Interviewer: The site is a mostly helical patch on a DUF3293 domain-containing protein from Veronia nyctiphanis, where aromatic rings lie among acidic side chains. How does a binder cover the greasy parts without stranding the charges? Our candidate is a nanobody.

The target sequence is: MNFLFCHYFKYGMENEVMPESSILWKHYQTPCFDVPTSIDFSSFGIITASNPESIAHTDAQNNERNAQLEHYISECGWEYVSLTAGSPDMLWQESSFAVKANRSDLFAVSETWQQNAFYWVNNKNLILVPVLLAPHFQPVNLGHFDNRLTF

The starting nanobody is: QVQLQESGGGLVQPGGSLRLSCAASGRLFSLFGMGWFRQAPGKGREFVASIIYNGRSTDYTDSVKGRFTISRDNAKNTMYLQMNNLKPEDTATYYCARGGPTTVDFSLESYRHWGQGTQVTVSS

Here is the predicted structure of the unmutated complex.
């Protein structure tokens, strides 16, 4: 039985400040990734500009934000691969980038783009890293990155 | 596409002061780390100071600590170098440079965009 955890976010995120930071944090621990090309990096982060603060934005808004993020990545000279991050059923999806840069740089980028968290991968070890959520949560080891890939 | 333009260089007597500015064109200035480098005649380009994207951390080469202050105004897309108590050894072309958001190291390879330079001459 699959639970559609990200369906709840897309549906209920019209409210004022969310008391659900613990619910968001739980949901971030079950990512799936659709990676159309192989990632040749041993260390990288998965970042997005989509849906800042986990507040749903239109496709047009998210496309513009991700175009700005992609341009910024290029201006920094970082190698990257485009991918899709989402829920286990992929009903929630965000265009994202796997970026070969150091963890502190990708933290700063994610903070500037108003993201609650991002993913760090080091030698296939997947880590959930809190950003805007950092005061209340610590990084979580999510195990092997390849176990999160969809086909 | 980004253009970095230094200004504020000139001729000054030992003990004097100058303030360099680096104006950046383009968007997203507040997302980049910035640095100052200098190159004396016959020498390689060397690190002077750096400041991260949000201004909360800075670094300096030892010979300028206590005399030079790096700062930034993200609303004006501008970085500054306040240079006090200038010495003849500070004579160089000064370059502003742009790197990643948390770049603080002194490696030239960490900075991908450079200005044209401004001359600072400290002479009696």

Designer: Every structure and outcome here is a model's prediction, untested by experiment. Numbering runs sequentially along each chain, without an antibody scheme. At the start, the binder's CDR1 lies against target Y72, its CDR2 reaches target A108 and E111, and its CDR3 spans target E75 to D105. Each trial mutates the incumbent, the best design so far, and is judged against it.

Interviewer: What is L28N+R98Y+R112S likely to do to binding?

Designer: Likely diminish it greatly, so the starting design stays. In that design, CDR1's L28 rests on target Y72, while in CDR3, R98 forms a salt bridge with target E75 and R112 lies against target C76 and G77. The mutant cannot be placed reliably, so its contacts are unknown. Losing a greasy contact and a charge pair together could be costly, but no single mutation can be blamed.

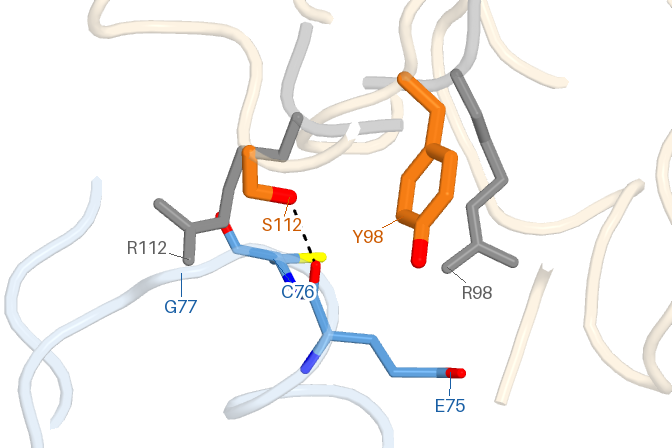
R112S and R98Y are shown by target E75, C76 and G77, with old side chains gray, new ones orange and target residues blue. In every panel, a dashed line is a polar contact in that particular model; only those that persist from model to model count as bonds in the text.

Interviewer: Any binding penalty from L31V+R98L+R112P?

Designer: Yes, a predicted penalty, and the set is dropped. In CDR1, V31 keeps leucine's backbone hydrogen bond to target Y72 and its packing on Y72, T112 and W113. But L98 loses the salt bridge, and P112 touches target C76 without G77. Binder H113 gains hydrogen bonding to target E75 and binder L28 reaches target W113, apparently without making up for those CDR3 losses.

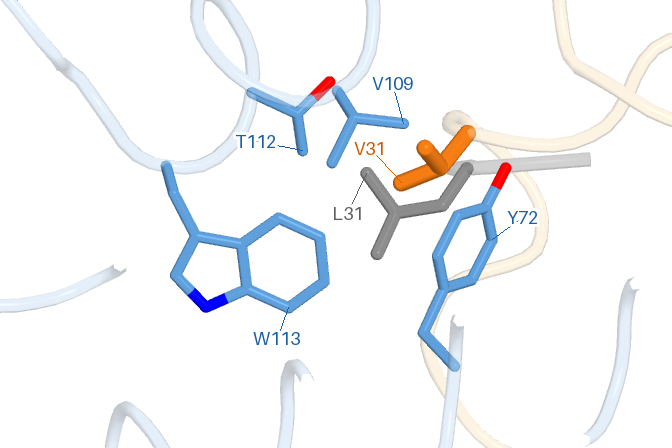
L31V is shown with target Y72, V109, T112 and W113.

Interviewer: Is L31F+Y53I+H113T an upgrade over the incumbent?

Designer: No, it's a large predicted downgrade. It alters all three loops: L31 on the target's aromatic patch, Y53, which packs against target A108 and hydrogen-bonds to E111, and H113, which leans on target E75. No dependable arrangement of the complex emerges, so contacts cannot say which mutation matters most.

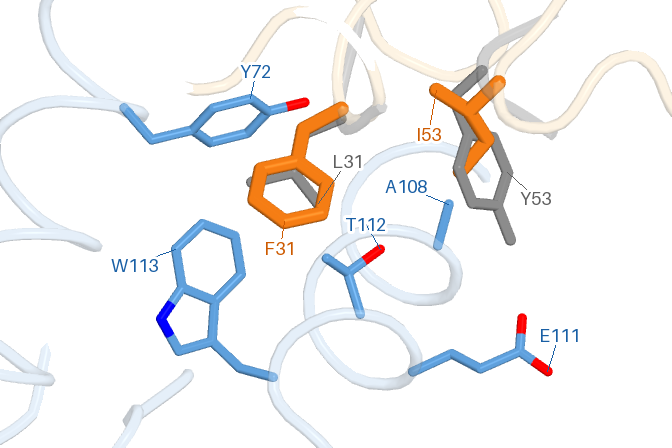
L31F and Y53I are shown with target Y72, A108, E111, T112 and W113.

Interviewer: Is Y53F harmful or helpful to the complex?

Designer: Harmful, the model says, so tyrosine stays. The ring at this CDR2 position still covers target A108, but the hydrogen bond to target E111 disappears. Phenylalanine lacks only the hydroxyl, which suggests that a donor is useful beside that carboxylate.

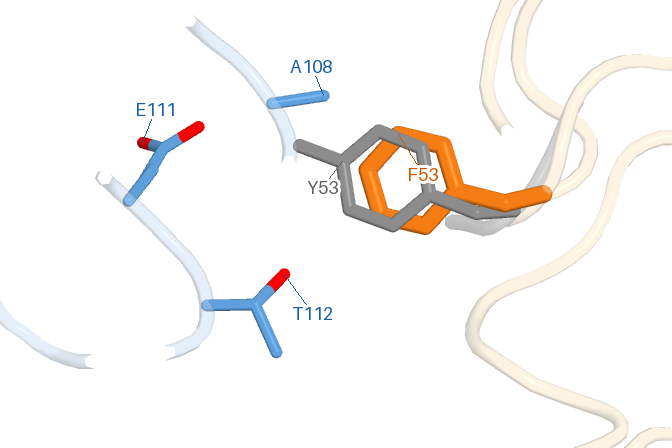
Y53F is shown with target A108, E111 and T112.

Interviewer: Would L31F+F32Y+T103R tighten or loosen the grip on the target?

Designer: Neither, likely, and the incumbent stands. F31 reproduces leucine's contacts, and Y32 sits against target Y72, E75 and C76 as phenylalanine does. In CDR3, T103 only grazes target D105, whereas R103 forms a salt bridge with it. An exposed charge pair may barely repay the cost of shedding water, or the mutations may offset one another. Phenylalanine at binder position 31 is at least tolerable in this company.

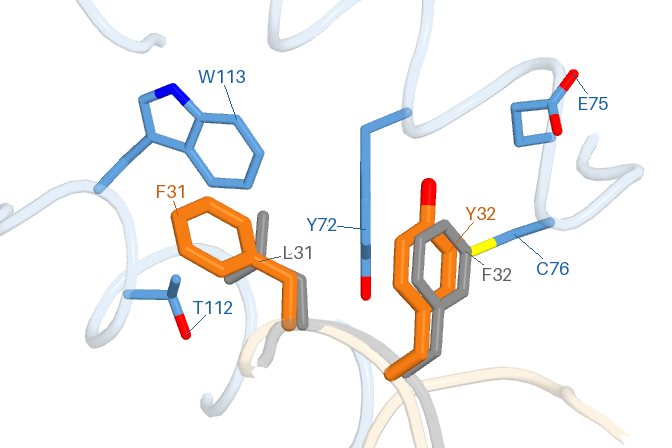
L31F and F32Y are shown with target Y72, E75, C76, T112 and W113.

Interviewer: What is Y53L likely to do to binding?

Designer: Likely diminish it, so Y53 remains. Leucine only brushes target A108 and T112, giving up both the ring's packing and the hydrogen bond to target E111. Taken with Y53F, this suggests that a merely hydrophobic side chain is not enough here.

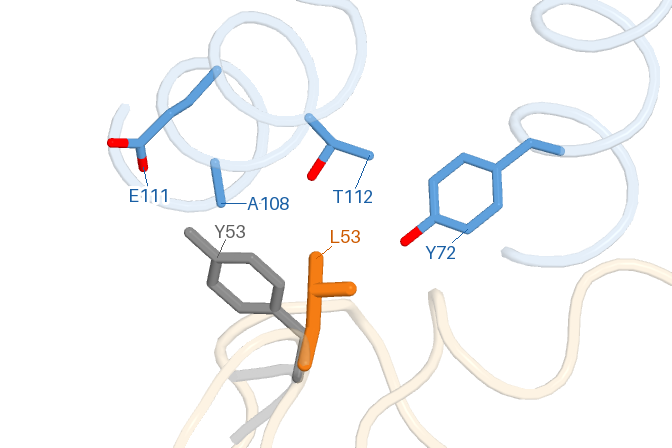
Y53L is shown with target Y72, A108, E111 and T112.

Interviewer: Any binding penalty from L28F?

Designer: None; it's a predicted bonus, and this becomes the incumbent. Where leucine touches target Y72, phenylalanine reaches H71, Y72 and W113. A broad, flat ring plausibly covers this aromatic cluster more fully. Elsewhere, binder T102 settles against target S104 and binder R112 hydrogen-bonds to the backbone of target C76, while binder F32 loses touch with target E75.

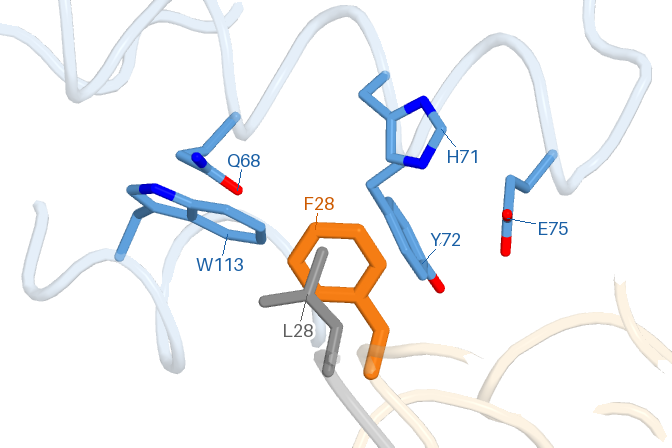
L28F is shown with target Q68, H71, Y72, E75 and W113.

Interviewer: Is R27K+Y53L+R98Q an upgrade over that incumbent?

Designer: No, it's modelled as a steep downgrade and is discarded. In the incumbent, CDR1's R27 lies on target H71, Y53 bonds to target E111, and R98 pairs with target E75. The mutant has no trustworthy placement to compare. Y53L is already unfavorable alone, and neutral glutamine cannot form a salt bridge, so both are suspects. The effect of R27K cannot be separated out.

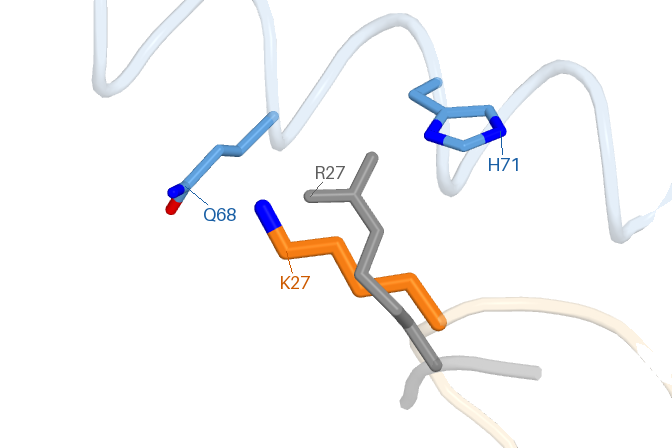
R27K is shown with target Q68 and H71.

Interviewer: Is T102N harmful or helpful to the complex?

Designer: Neither; it's predicted to be roughly neutral, and threonine stays. In CDR3, T102 hydrogen-bonds to target S104 and D105 and packs against S104, near the start of a helix. Asparagine instead bonds to the backbone of target S104, while the binder's backbone keeps its bond to D105. One polar arrangement seems about as good as the other.

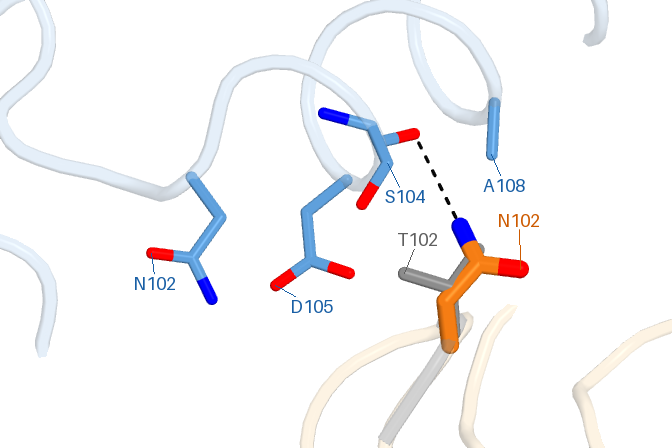
Binder mutation T102N is shown with the target's own N102, S104, D105 and A108.

Interviewer: Would T102S tighten or loosen the grip?

Designer: Loosen it, by prediction, so it isn't kept. Serine touches target S104, bonds to that residue's backbone, and retains the binder's backbone bond to target D105. It loses the side-chain bond to D105, but so does asparagine without penalty, so the contacts don't explain the difference. Perhaps the smaller serine leaves the loop less well organized.

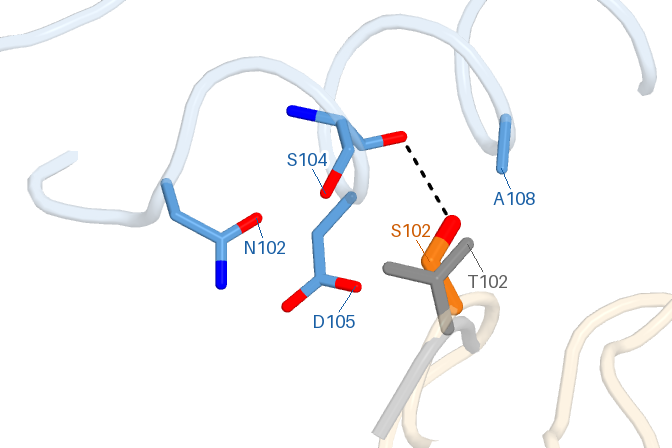
Binder mutation T102S is shown with target N102, S104, D105 and A108.

Interviewer: What is R27N+F28L+L31T likely to do to binding?

Designer: Likely nothing, and the incumbent keeps its CDR1. Neither N27 nor L28 holds the old contact with target H71, though L28 still meets target Y72 and W113. T31 preserves leucine's packing partners and backbone bond, and binder F32 regains target E75. Undoing L28F might be expected to cost something. The other mutations may compensate, but the contacts don't establish how.

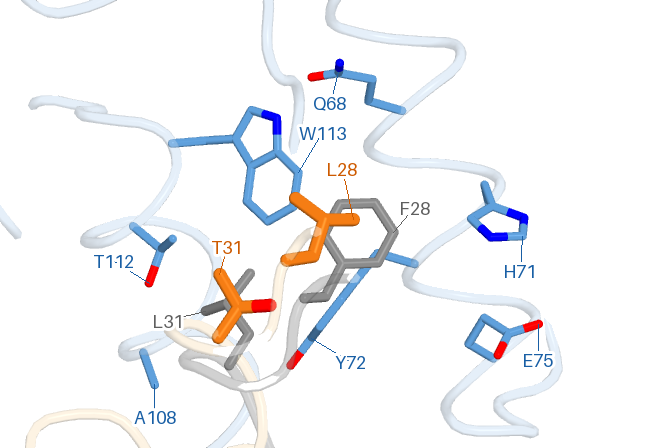
L31T and F28L are shown with target residues including H71, Y72, T112 and W113.

Interviewer: Any binding penalty from F106L?

Designer: None is predicted, and no bonus either, so it isn't adopted. Neither phenylalanine nor leucine at this CDR3 position makes lasting contact with the target, which fits a neutral exchange of hydrophobic side chains away from the interface.

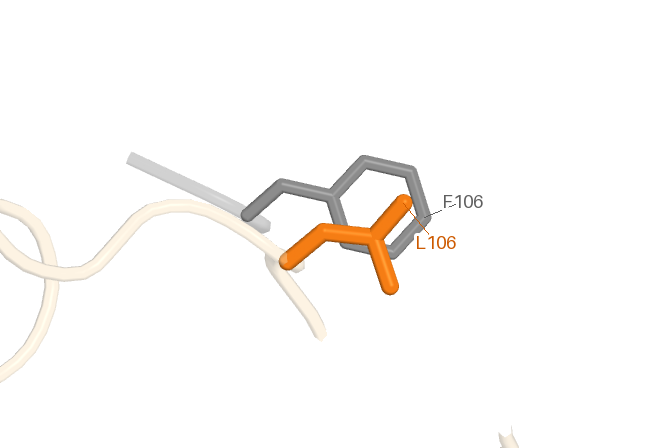
F106L is shown with no target residue close enough to draw.

Interviewer: Is R98H an upgrade over the incumbent?

Designer: No, it's a computed downgrade, and arginine stays. The salt bridge to target E75 dwindles to a glancing touch. Histidine is shorter and mostly uncharged at neutral pH, so it probably lacks both the reach and the charge. Binder T102 also loses its packing on target S104, and binder R112 its bond to the target C76 backbone. Added packing by binder F32 on target E75 and binder P101 on target Y72 apparently falls short of compensating.

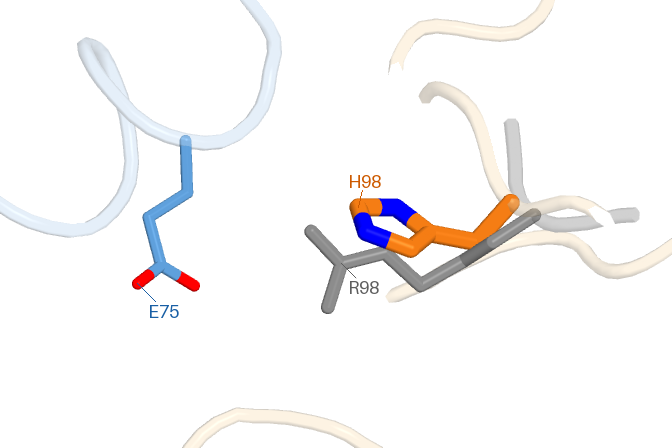
R98H is shown with target E75.

Interviewer: Is T102N+V104L+F106H harmful or helpful to the complex?

Designer: Helpful, in the prediction, and all three CDR3 mutations join F28 in the new incumbent. Binder N102 trades threonine's contacts with target S104 for a bond to its backbone, and this time engages target D105 through both side chain and backbone. Binder positions 104 and 106 have no persistent target contact before or after. Binder L31 gains target A108 and V109, binder P101 leaves A108, and binder R112 packs against target C76 instead of bonding to it. Since T102N alone is neutral, its neighbors may reshape the loop, but no one mutation earns the credit.

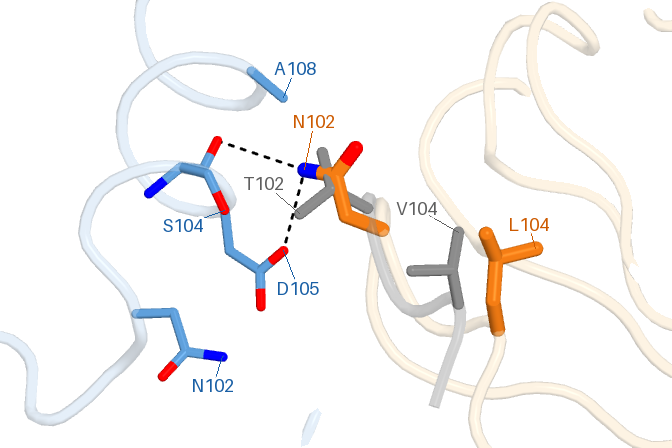
Binder mutations T102N and V104L are shown with target N102, S104, D105 and A108.

Interviewer: Would R56G+S107D+R112A tighten or loosen the grip?

Designer: Likely loosen it, so the incumbent holds. Binder positions 56, in CDR2, and 107, in CDR3, make no sustained target contact in either form. R112 lies along target C76 and G77, whereas alanine only skims them and E75. Binder N102 loses its side-chain bond to target D105, and binder L31 loses target A108, although binder P101 regains A108 and binder H113 bonds to the target E75 backbone. Each mutation also makes the binder more negative, which may be unwelcome at an acidic site.

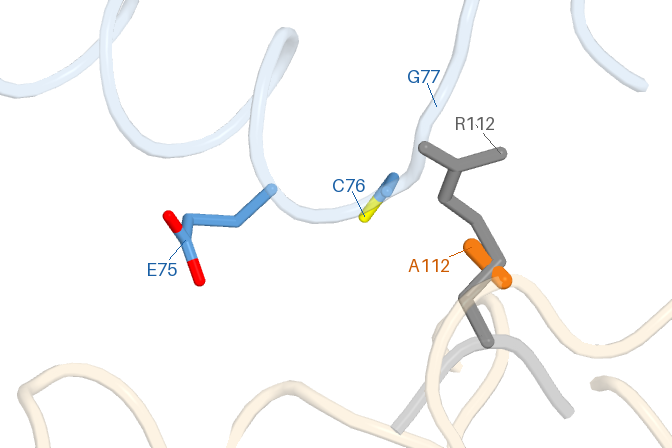
R112A is shown with target E75, C76 and G77.

Interviewer: Which design comes out best overall?

Designer: The one carrying L28F+T102N+V104L+F106H. It is predicted to be far better than the start, with moderate confidence in its modelled interface.

Its sequence is: QVQLQESGGGLVQPGGSLRLSCAASGRFFSLFGMGWFRQAPGKGREFVASIIYNGRSTDYTDSVKGRFTISRDNAKNTMYLQMNNLKPEDTATYYCARGGPNTLDHSLESYRHWGQGTQVTVSS

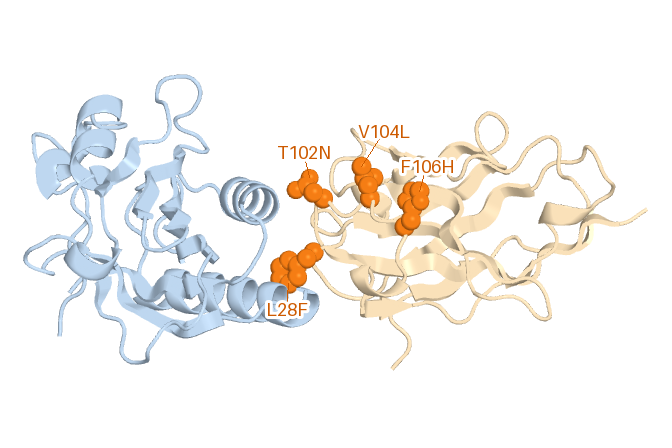
The whole final complex is shown with the target pale blue, the binder pale orange and side chains that differ from the start as orange spheres.

Interviewer: So what does this target want from a binder?

Designer: The predictions favor hydrophobic cover from CDR1 around target Y72 and W113. Phenylalanine at binder position 28 beats leucine in a direct comparison, and in the final model it meets target Q68, Y72 and W113. Binder L31 and F32 complete that cover. Position 31 looks adaptable, keeping its backbone bond with valine, phenylalanine or threonine.

Around the acidic residues, they favor a long, positive R98 for target E75, and asparagine or threonine at binder position 102 for target S104 and D105, with asparagine doing best alongside binder L104 and H106. Tyrosine is preferred at binder position 53, although the final model shows only its packing on target A108, so the E111 explanation remains tentative. Binder P101 rests on target W78 and D105, and binder R112 on target C76 and G77, though neither is mutated alone.

The predictions argue against phenylalanine or leucine at binder position 53, serine at 102 and replacing R98. Less directly, they also discourage shortening R112 or making the binder more negative.